# Interface swaps in a minibinder against a Nonlabens spongiae protein

The target was the secretion system C-terminal sorting domain-containing protein from Nonlabens spongiae, or possibly one domain of it.

Target sequence: MNISGLQAGDVELTITNLLGQLVIETKEMSGNGQVAISGVNSFKAGIYHVTILQNEQSTSKKIVIK

Starting binder: SPLSRRQRRRKRRILRIVYRILRRRLGREAAEEYMEGFPIELREATDVAEEIRAIRTLATIVALEEDGEEAARELREAADELEAEQ

Co-folded model of the target and the binder:
């Protein structure tokens, strides 16, 4: 899965389920404004909150796994 | 993991409230999409504090939707009411 609309540079990604349980915490490098998240195919069905931290600014996204 | 009768009743109430809010504010299609996942997550909650957290986290995610702010506010109010009942 790709997350787009990022600046170039280091990106911290945190993915939690609705209970706040950590599923993924990783640091990646964005060179073209995108990062790929591996391992999403192994997520249990559910709704996940993605926190993206870059340059001391955070944004949120939703992932739905069916 | 087995749930008590009281726990099952509370979860069903939460599901009804959440679905009603989502359907009213986001429409049936969006509400049904959320209801494919939210009950699964809610079932994993072991106490009311985790249930309240699930509603609040859902509200945060719903606020990301176009025109989702009212639904998110109502979800947070529902979580606040549940918390006040404890």
């Amino acid at each position: 899965m790709n997350i787009s609309g990022l600046q170039a540079g280091d990106v911290e990604l945190t993915i939690t389920n609705l209970l706040g349980q950590l599923v993924i915490e990783t640091k990646e490098m964005s060179g073209n404004g995108q990062v790929a998240i591996s391992g999403v195919n192994s997520f249990k069905a559910g709704i996940y909150h993605v926190t993206i931290l870059q340059n001391e600014q955070s944004t949120s996204k939703k992932i739905v796994i069916k | 993991s087995p749930l008590s009768r009281r726990q099952r009743r509370r979860k069903r109430r939460i599901l009804r409230i959440v679905y009603r809010i989502l359907r009213r504010r986001l429409g049936r299609e969006a509400a049904e999409e959320y209801m494919e996942g939210f009950p699964i997550e809610l079932r994993e909650a072991t106490d009311v504090a985790e249930e309240i957290r699930a509603i609040r986290t859902l509200a945060t995610i719903v606020a990301l939707e176009e025109d989702g702010e009212e639904a998110a506010r109502e979800l947070r109010e529902a979580a606040d009411e549940l918390e006040a009942e404890q």

Nothing was tested at the bench, so every structure and every change in binding below is a computed prediction.

## Around the target's Leu18 and Leu19

The first mutant changed Arg53 to Val in binder helix 3, where the arginine rested against target Leu19. Should this swap be adopted, the prediction ran, the target would be held about equally tightly. Valine still reached Leu19, suggesting that this contact needed only some hydrocarbon. The starting design remained the reference, the best design so far and the basis for the next mutant.

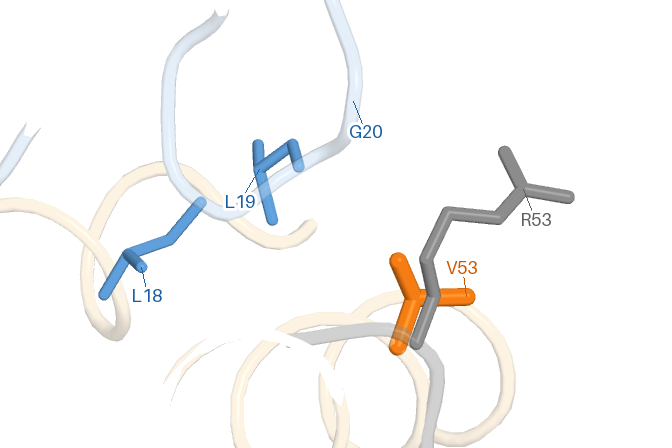
Arg53 to Val beside target Leu18, Leu19 and Gly20, with the old side chain gray, the new one orange and target residues blue. These views use one predicted model apiece and draw its polar contacts as dashes; the text follows the consensus of the predictions, so the two can differ.

In helix 2, Glu41 to Lys reversed a charge lying against target Leu18 and Gly46. Predicted binding was impaired, and the swap was dropped. The mutant could not be placed reliably on the target, though a long, positive side chain may have suited this largely nonpolar spot poorly.

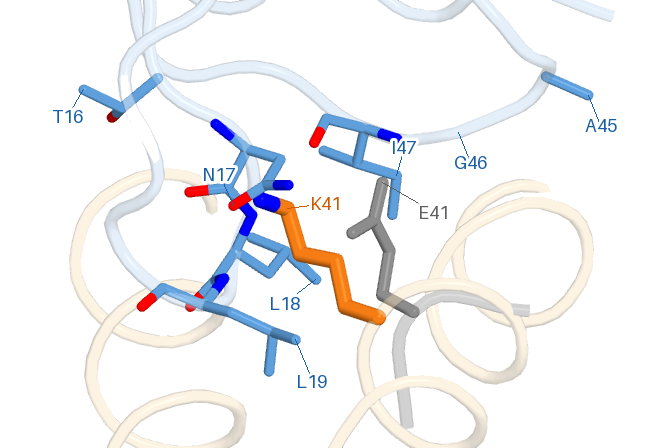
Glu41 to Lys, overlaid on the reference pose, near target Leu18, Gly46 and Ile47.

Ala54 to Val enlarged a helix 3 residue that only grazed target Leu18 and Leu19. Under this swap, computed affinity went up. Valine nestled against both leucines and binder Glu50 gained contact with Leu19, although binder Tyr34 lost its hydrogen bond to target Lys62. The added methyl groups probably filled a hydrophobic gap. This mutant became the reference.

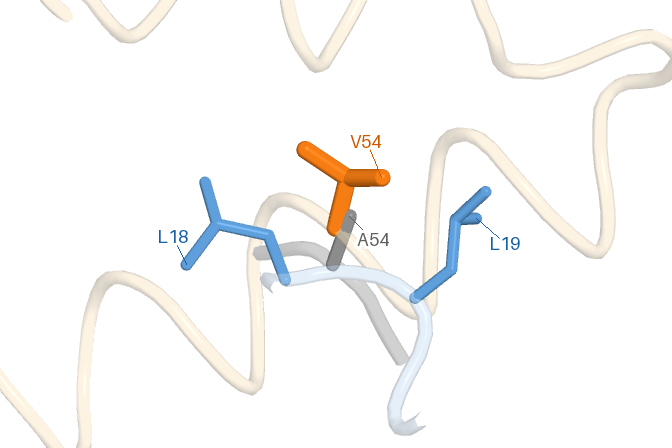
Ala54 to Val beside target Leu18 and Leu19.

One turn along, Leu58 to Tyr replaced a side chain that brushed target Leu18 and Ile47. With tyrosine, the target was expected to be held about as tightly. The ring leaned on Leu18, but binder Phe38 lost that same leucine, and other helix 2 contacts shifted. Gains and losses plausibly cancelled, and Leu58 stayed.

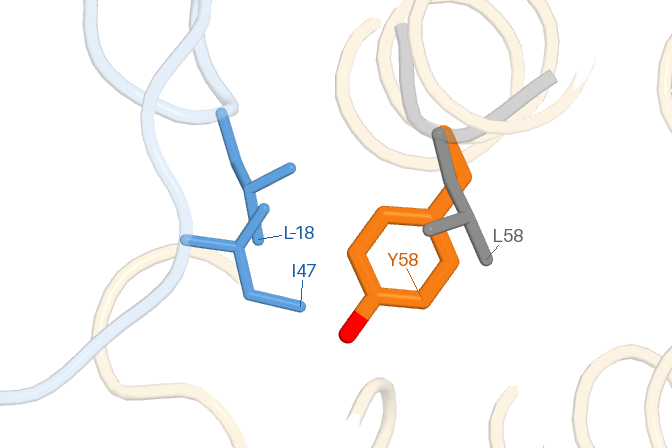
Leu58 to Tyr beside target Leu18 and Ile47.

Glu50 to Asn shortened and neutralized the helix 3 residue that now lay against target Leu19. Modelled binding was severely impaired. No dependable bound arrangement emerged, so contacts could not explain the loss.

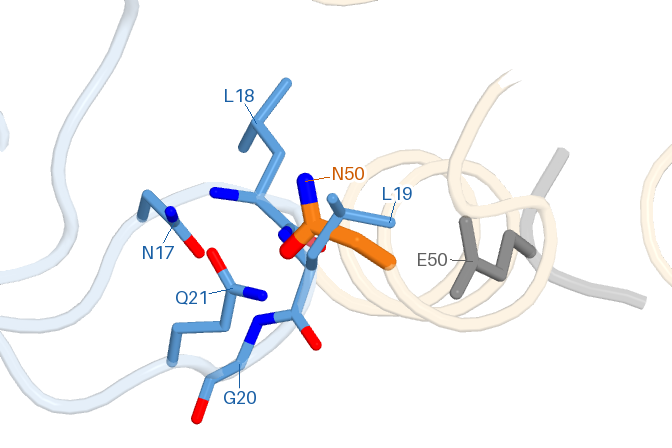
Glu50 to Asn, overlaid on the reference pose, near target Asn17 through Gln21.

Glu50 to Leu offered target Leu19 a hydrophobic neighbor in place of the same glutamate. Predicted affinity went down, again without a trustworthy pose. Both replacements removed a negative charge, so perhaps that charge, or glutamate's reach, helped position the helix. The reference kept Glu50.

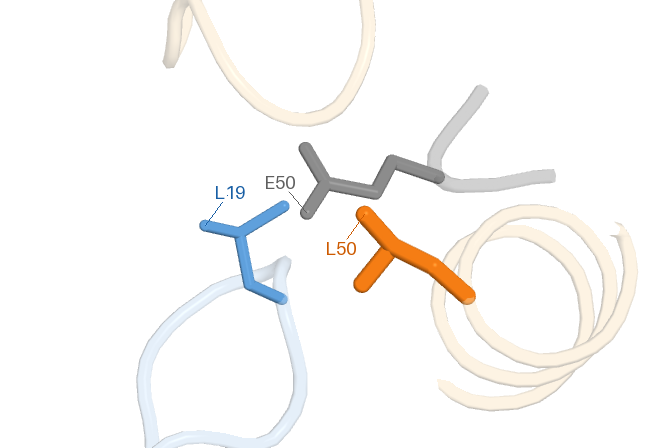
Glu50 to Leu beside target Leu19.

## Along binder helix 2

Glu44 to Gln removed a charge from a residue at the fringe of target Leu19 and Lys44. Were it adopted, the modelled grip would be about the same. Glutamine only skimmed target Asn17 and Leu19, while binder Tyr34 regained its hydrogen bond to target Lys62. The position seemed too peripheral to matter much, and Glu44 stayed.

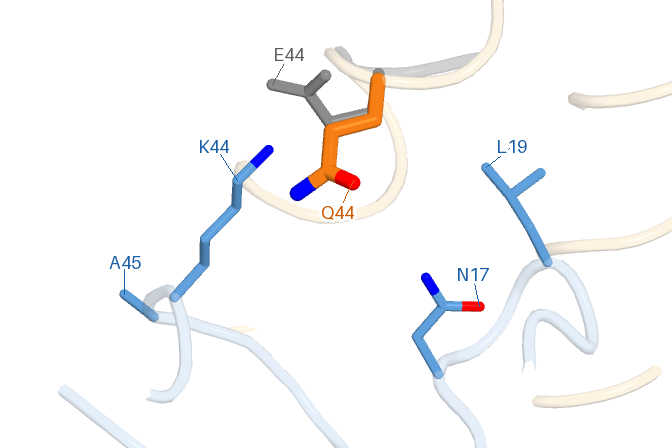
Glu44 to Gln near target Asn17, Leu19 and Lys44.

Glu41 to Ile replaced a side chain that, in this reference, touched target Leu18 and Gly46 and hydrogen-bonded to the backbone of Ile47. Predicted binding was preserved. Isoleucine lost that bond and settled against target Asn17, Leu18 and Leu19. Nonpolar contact and the removal of a partly buried charge may have compensated. The reference was unchanged.

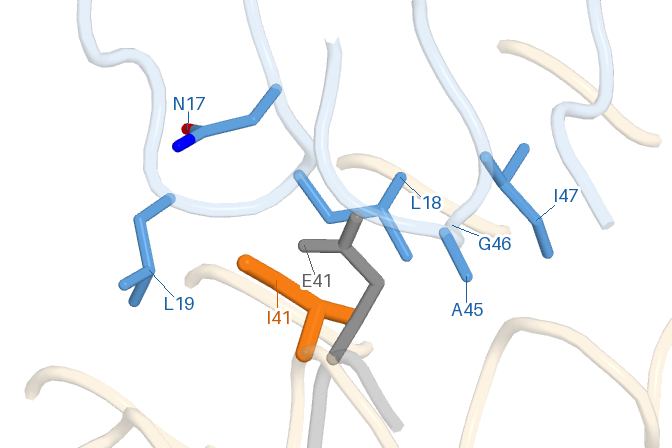
Glu41 to Ile among target Asn17, Leu18, Leu19 and Ile47.

Tyr34 to Phe took the hydroxyl off a ring lying against target Lys62. Computed affinity held steady. Phenylalanine kept the contact, which apparently depended on the ring alone, and the swap was not carried forward.

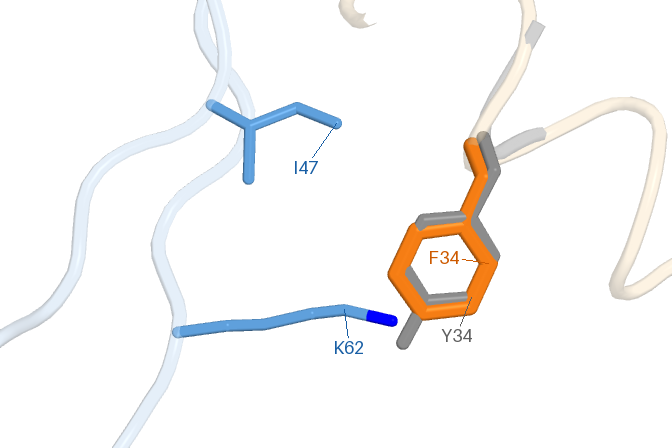
Tyr34 to Phe beside target Ile47 and Lys62.

Glu41 to Gln put an amide in place of the carboxylate that met target Leu18, Gly46 and the Ile47 backbone. With this swap, the target was predicted to be held far more tightly. Glutamine kept those contacts, including the hydrogen bond, and also pressed against Ile47, while binder Glu36 lost its close packing with target Lys66.

An amide is cheaper to bury than a charge and can donate hydrogen bonds as well as accept them. That would fit the whole series: lysine was charged, isoleucine was neutral but could not make the bond, and glutamine was both neutral and bonded. This mutant became the reference.

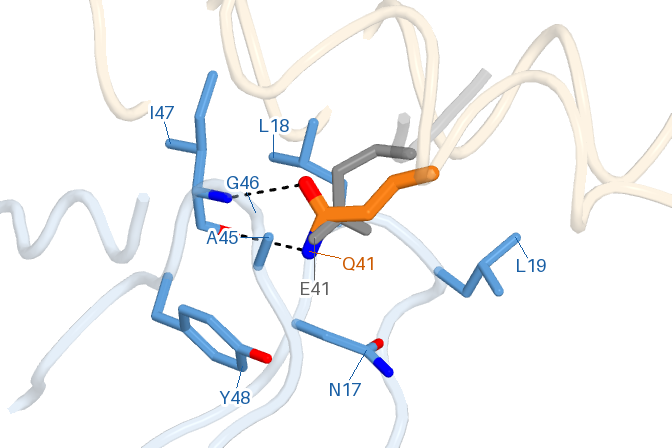
Glu41 to Gln among target Leu18, Gly46 and Ile47.

## The target's strands and adjoining loops

Ile61 to Thr put a smaller, polar residue where helix 3 covered target Ile47, His49 and Lys62. Binding was impaired in the prediction. Threonine hydrogen-bonded to His49 and still touched Lys62, but no longer covered Ile47. Among other shifts, binder Glu33 gained a salt bridge to target Lys62, and binder Arg53 left target Leu19. The new contacts apparently could not repay the lost hydrophobic burial, so Ile61 stayed.

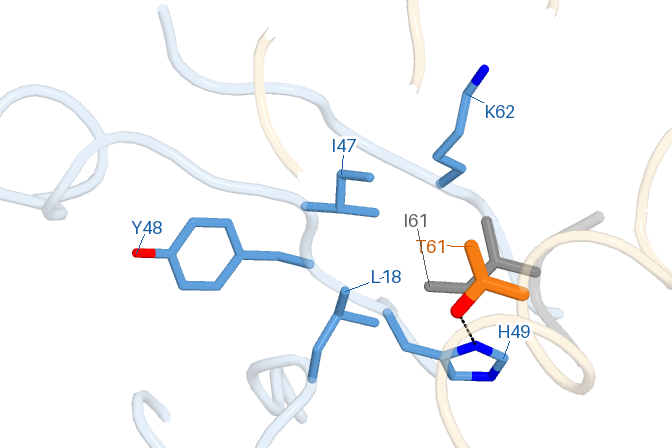
Ile61 to Thr over target Ile47, His49 and Lys62.

Gly37 to Leu added a side chain where helix 2 had scarcely reached target Gly46 and Ile47. Under this swap, modelled affinity went up. Leucine lay across target Ala45, Gly46 and Ile47; binder Ile40 gave up Ala45, and binder Thr60 reached target His49. Leucine probably filled empty space, and it may also have steadied the helix, since glycine is a poor helix former. This mutant became the reference.

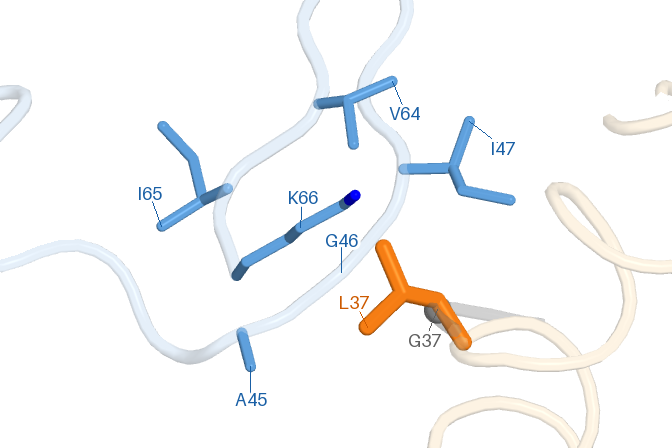
Gly37 to Leu beside target Ala45, Gly46 and Ile47.

Leu37 to Phe brought an aromatic ring to that same stretch of the target, Ala45 through Ile47. Should it be adopted, the model indicated, the target would be held more weakly. The ring also reached target Val64 and Lys66, but binder Glu36 lost its salt bridge to Lys66 and binder Glu50 left target Leu19. The extra bulk likely disturbed the surrounding fit, and the swap was dropped.

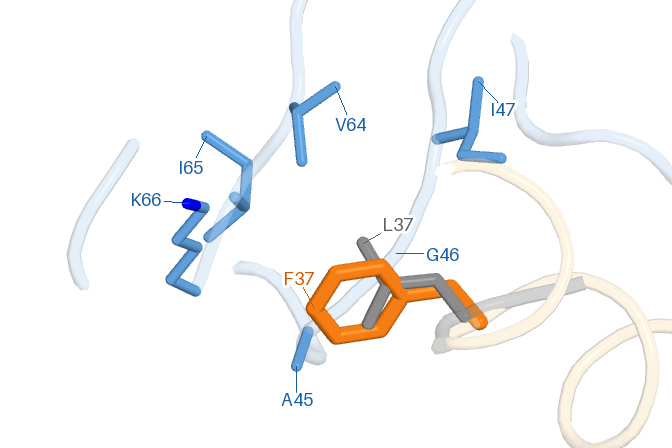
Leu37 to Phe near target Ala45, Ile47, Val64 and Lys66.

Leu37 to Asn exchanged the leucine spanning target Ala45 through Ile47 for a polar residue of similar size. Computed binding was impaired. Asparagine retained Gly46 and Ile47 but lost Ala45, and its amide probably suited both the nonpolar surface and the helix less well. Leu37 stayed.

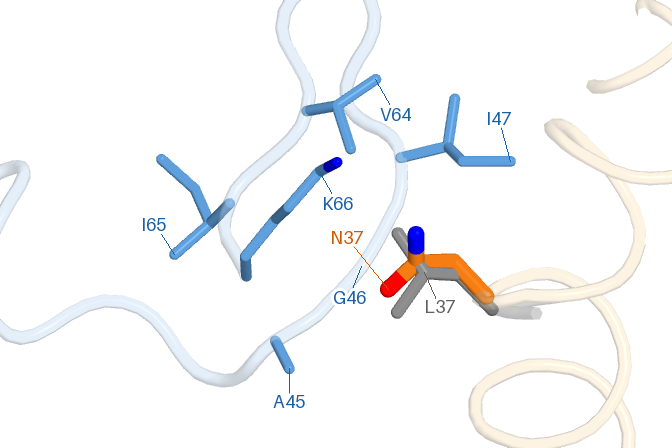
Leu37 to Asn beside target Ala45, Gly46 and Ile47.

## The target's Lys62 and Lys66

Tyr34 to Phe came up again in the current reference, where this helix 2 tyrosine touched target Ile47 and hydrogen-bonded to Lys62. Predicted affinity held steady. Phenylalanine kept the Ile47 contact without the bond, which was perhaps worth little because water could satisfy the lysine instead. The reference kept Tyr34.

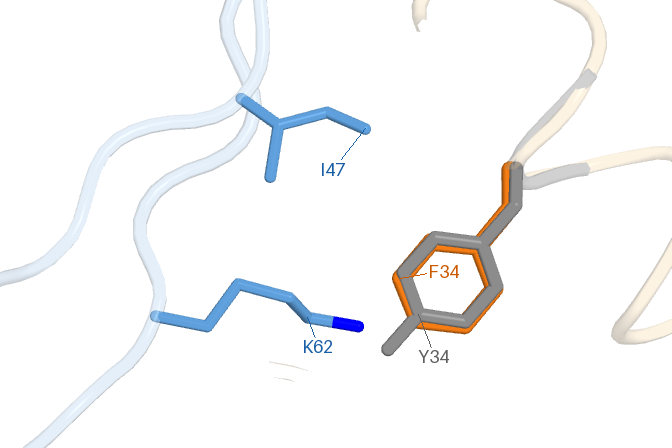
Tyr34 to Phe near target Ile47 and Lys62.

Glu36 to Met replaced the helix 2 residue that formed a salt bridge with target Lys66. With methionine there, the target was expected to be held about equally tightly. The new side chain found no lasting contact with the target, suggesting that the bridge had added little, as is common for exposed ion pairs. The swap was not kept.

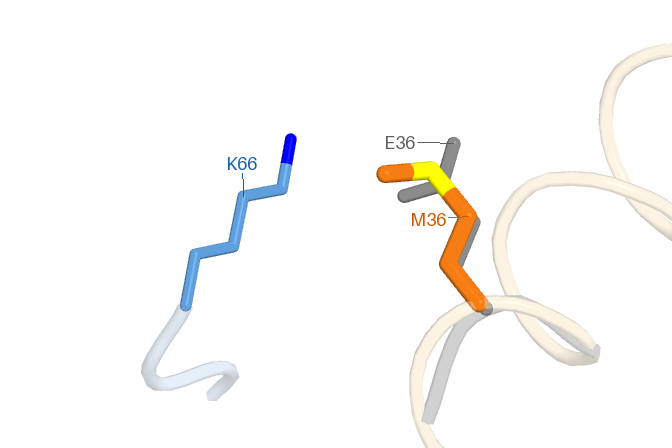
Glu36 to Met beside target Lys66.

## The whole interface

The best design combined Ala54 to Val, Glu41 to Gln and Gly37 to Leu. It was predicted to bind far better than the starting binder, with a confidently modelled interface.

Final binder: SPLSRRQRRRKRRILRIVYRILRRRLGREAAEEYMELFPIQLREATDVAEEIRVIRTLATIVALEEDGEEAARELREAADELEAEQ

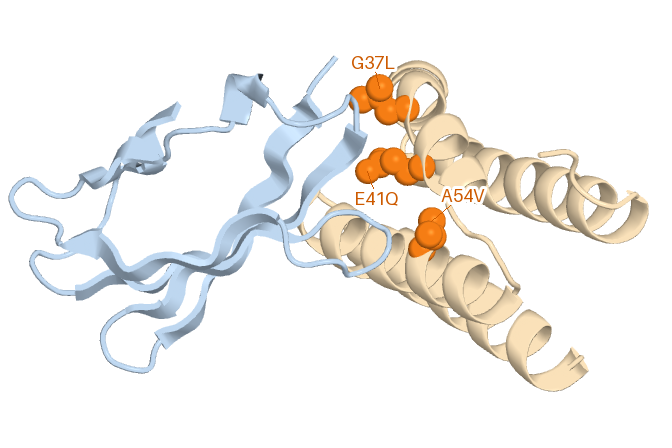
The final complex, with the target pale blue, the binder pale orange and side chains that differ from the start as orange spheres.

The predictions favored moderately sized aliphatic side chains over the target's nonpolar patches: binder Val54 on Leu18 and Leu19, binder Leu37 on Ala45 through Ile47, and binder Ile61 across Ile47, His49 and Lys62. At binder position 41, the site of the largest gain, they favored a neutral amide bonded to the target's Ile47 backbone. They also favored keeping binder Glu50, although the reason remained unclear.

Binder positions 34, 36, 44, 53 and 58 tolerated the swaps tried, and neither Tyr34's hydrogen bond nor Glu36's salt bridge appeared essential. The changes to avoid, as modelled, were lysine at 41, asparagine or leucine at 50, small polar residues at 37 or 61, and a bulky ring at 37, even though it touched more of the target.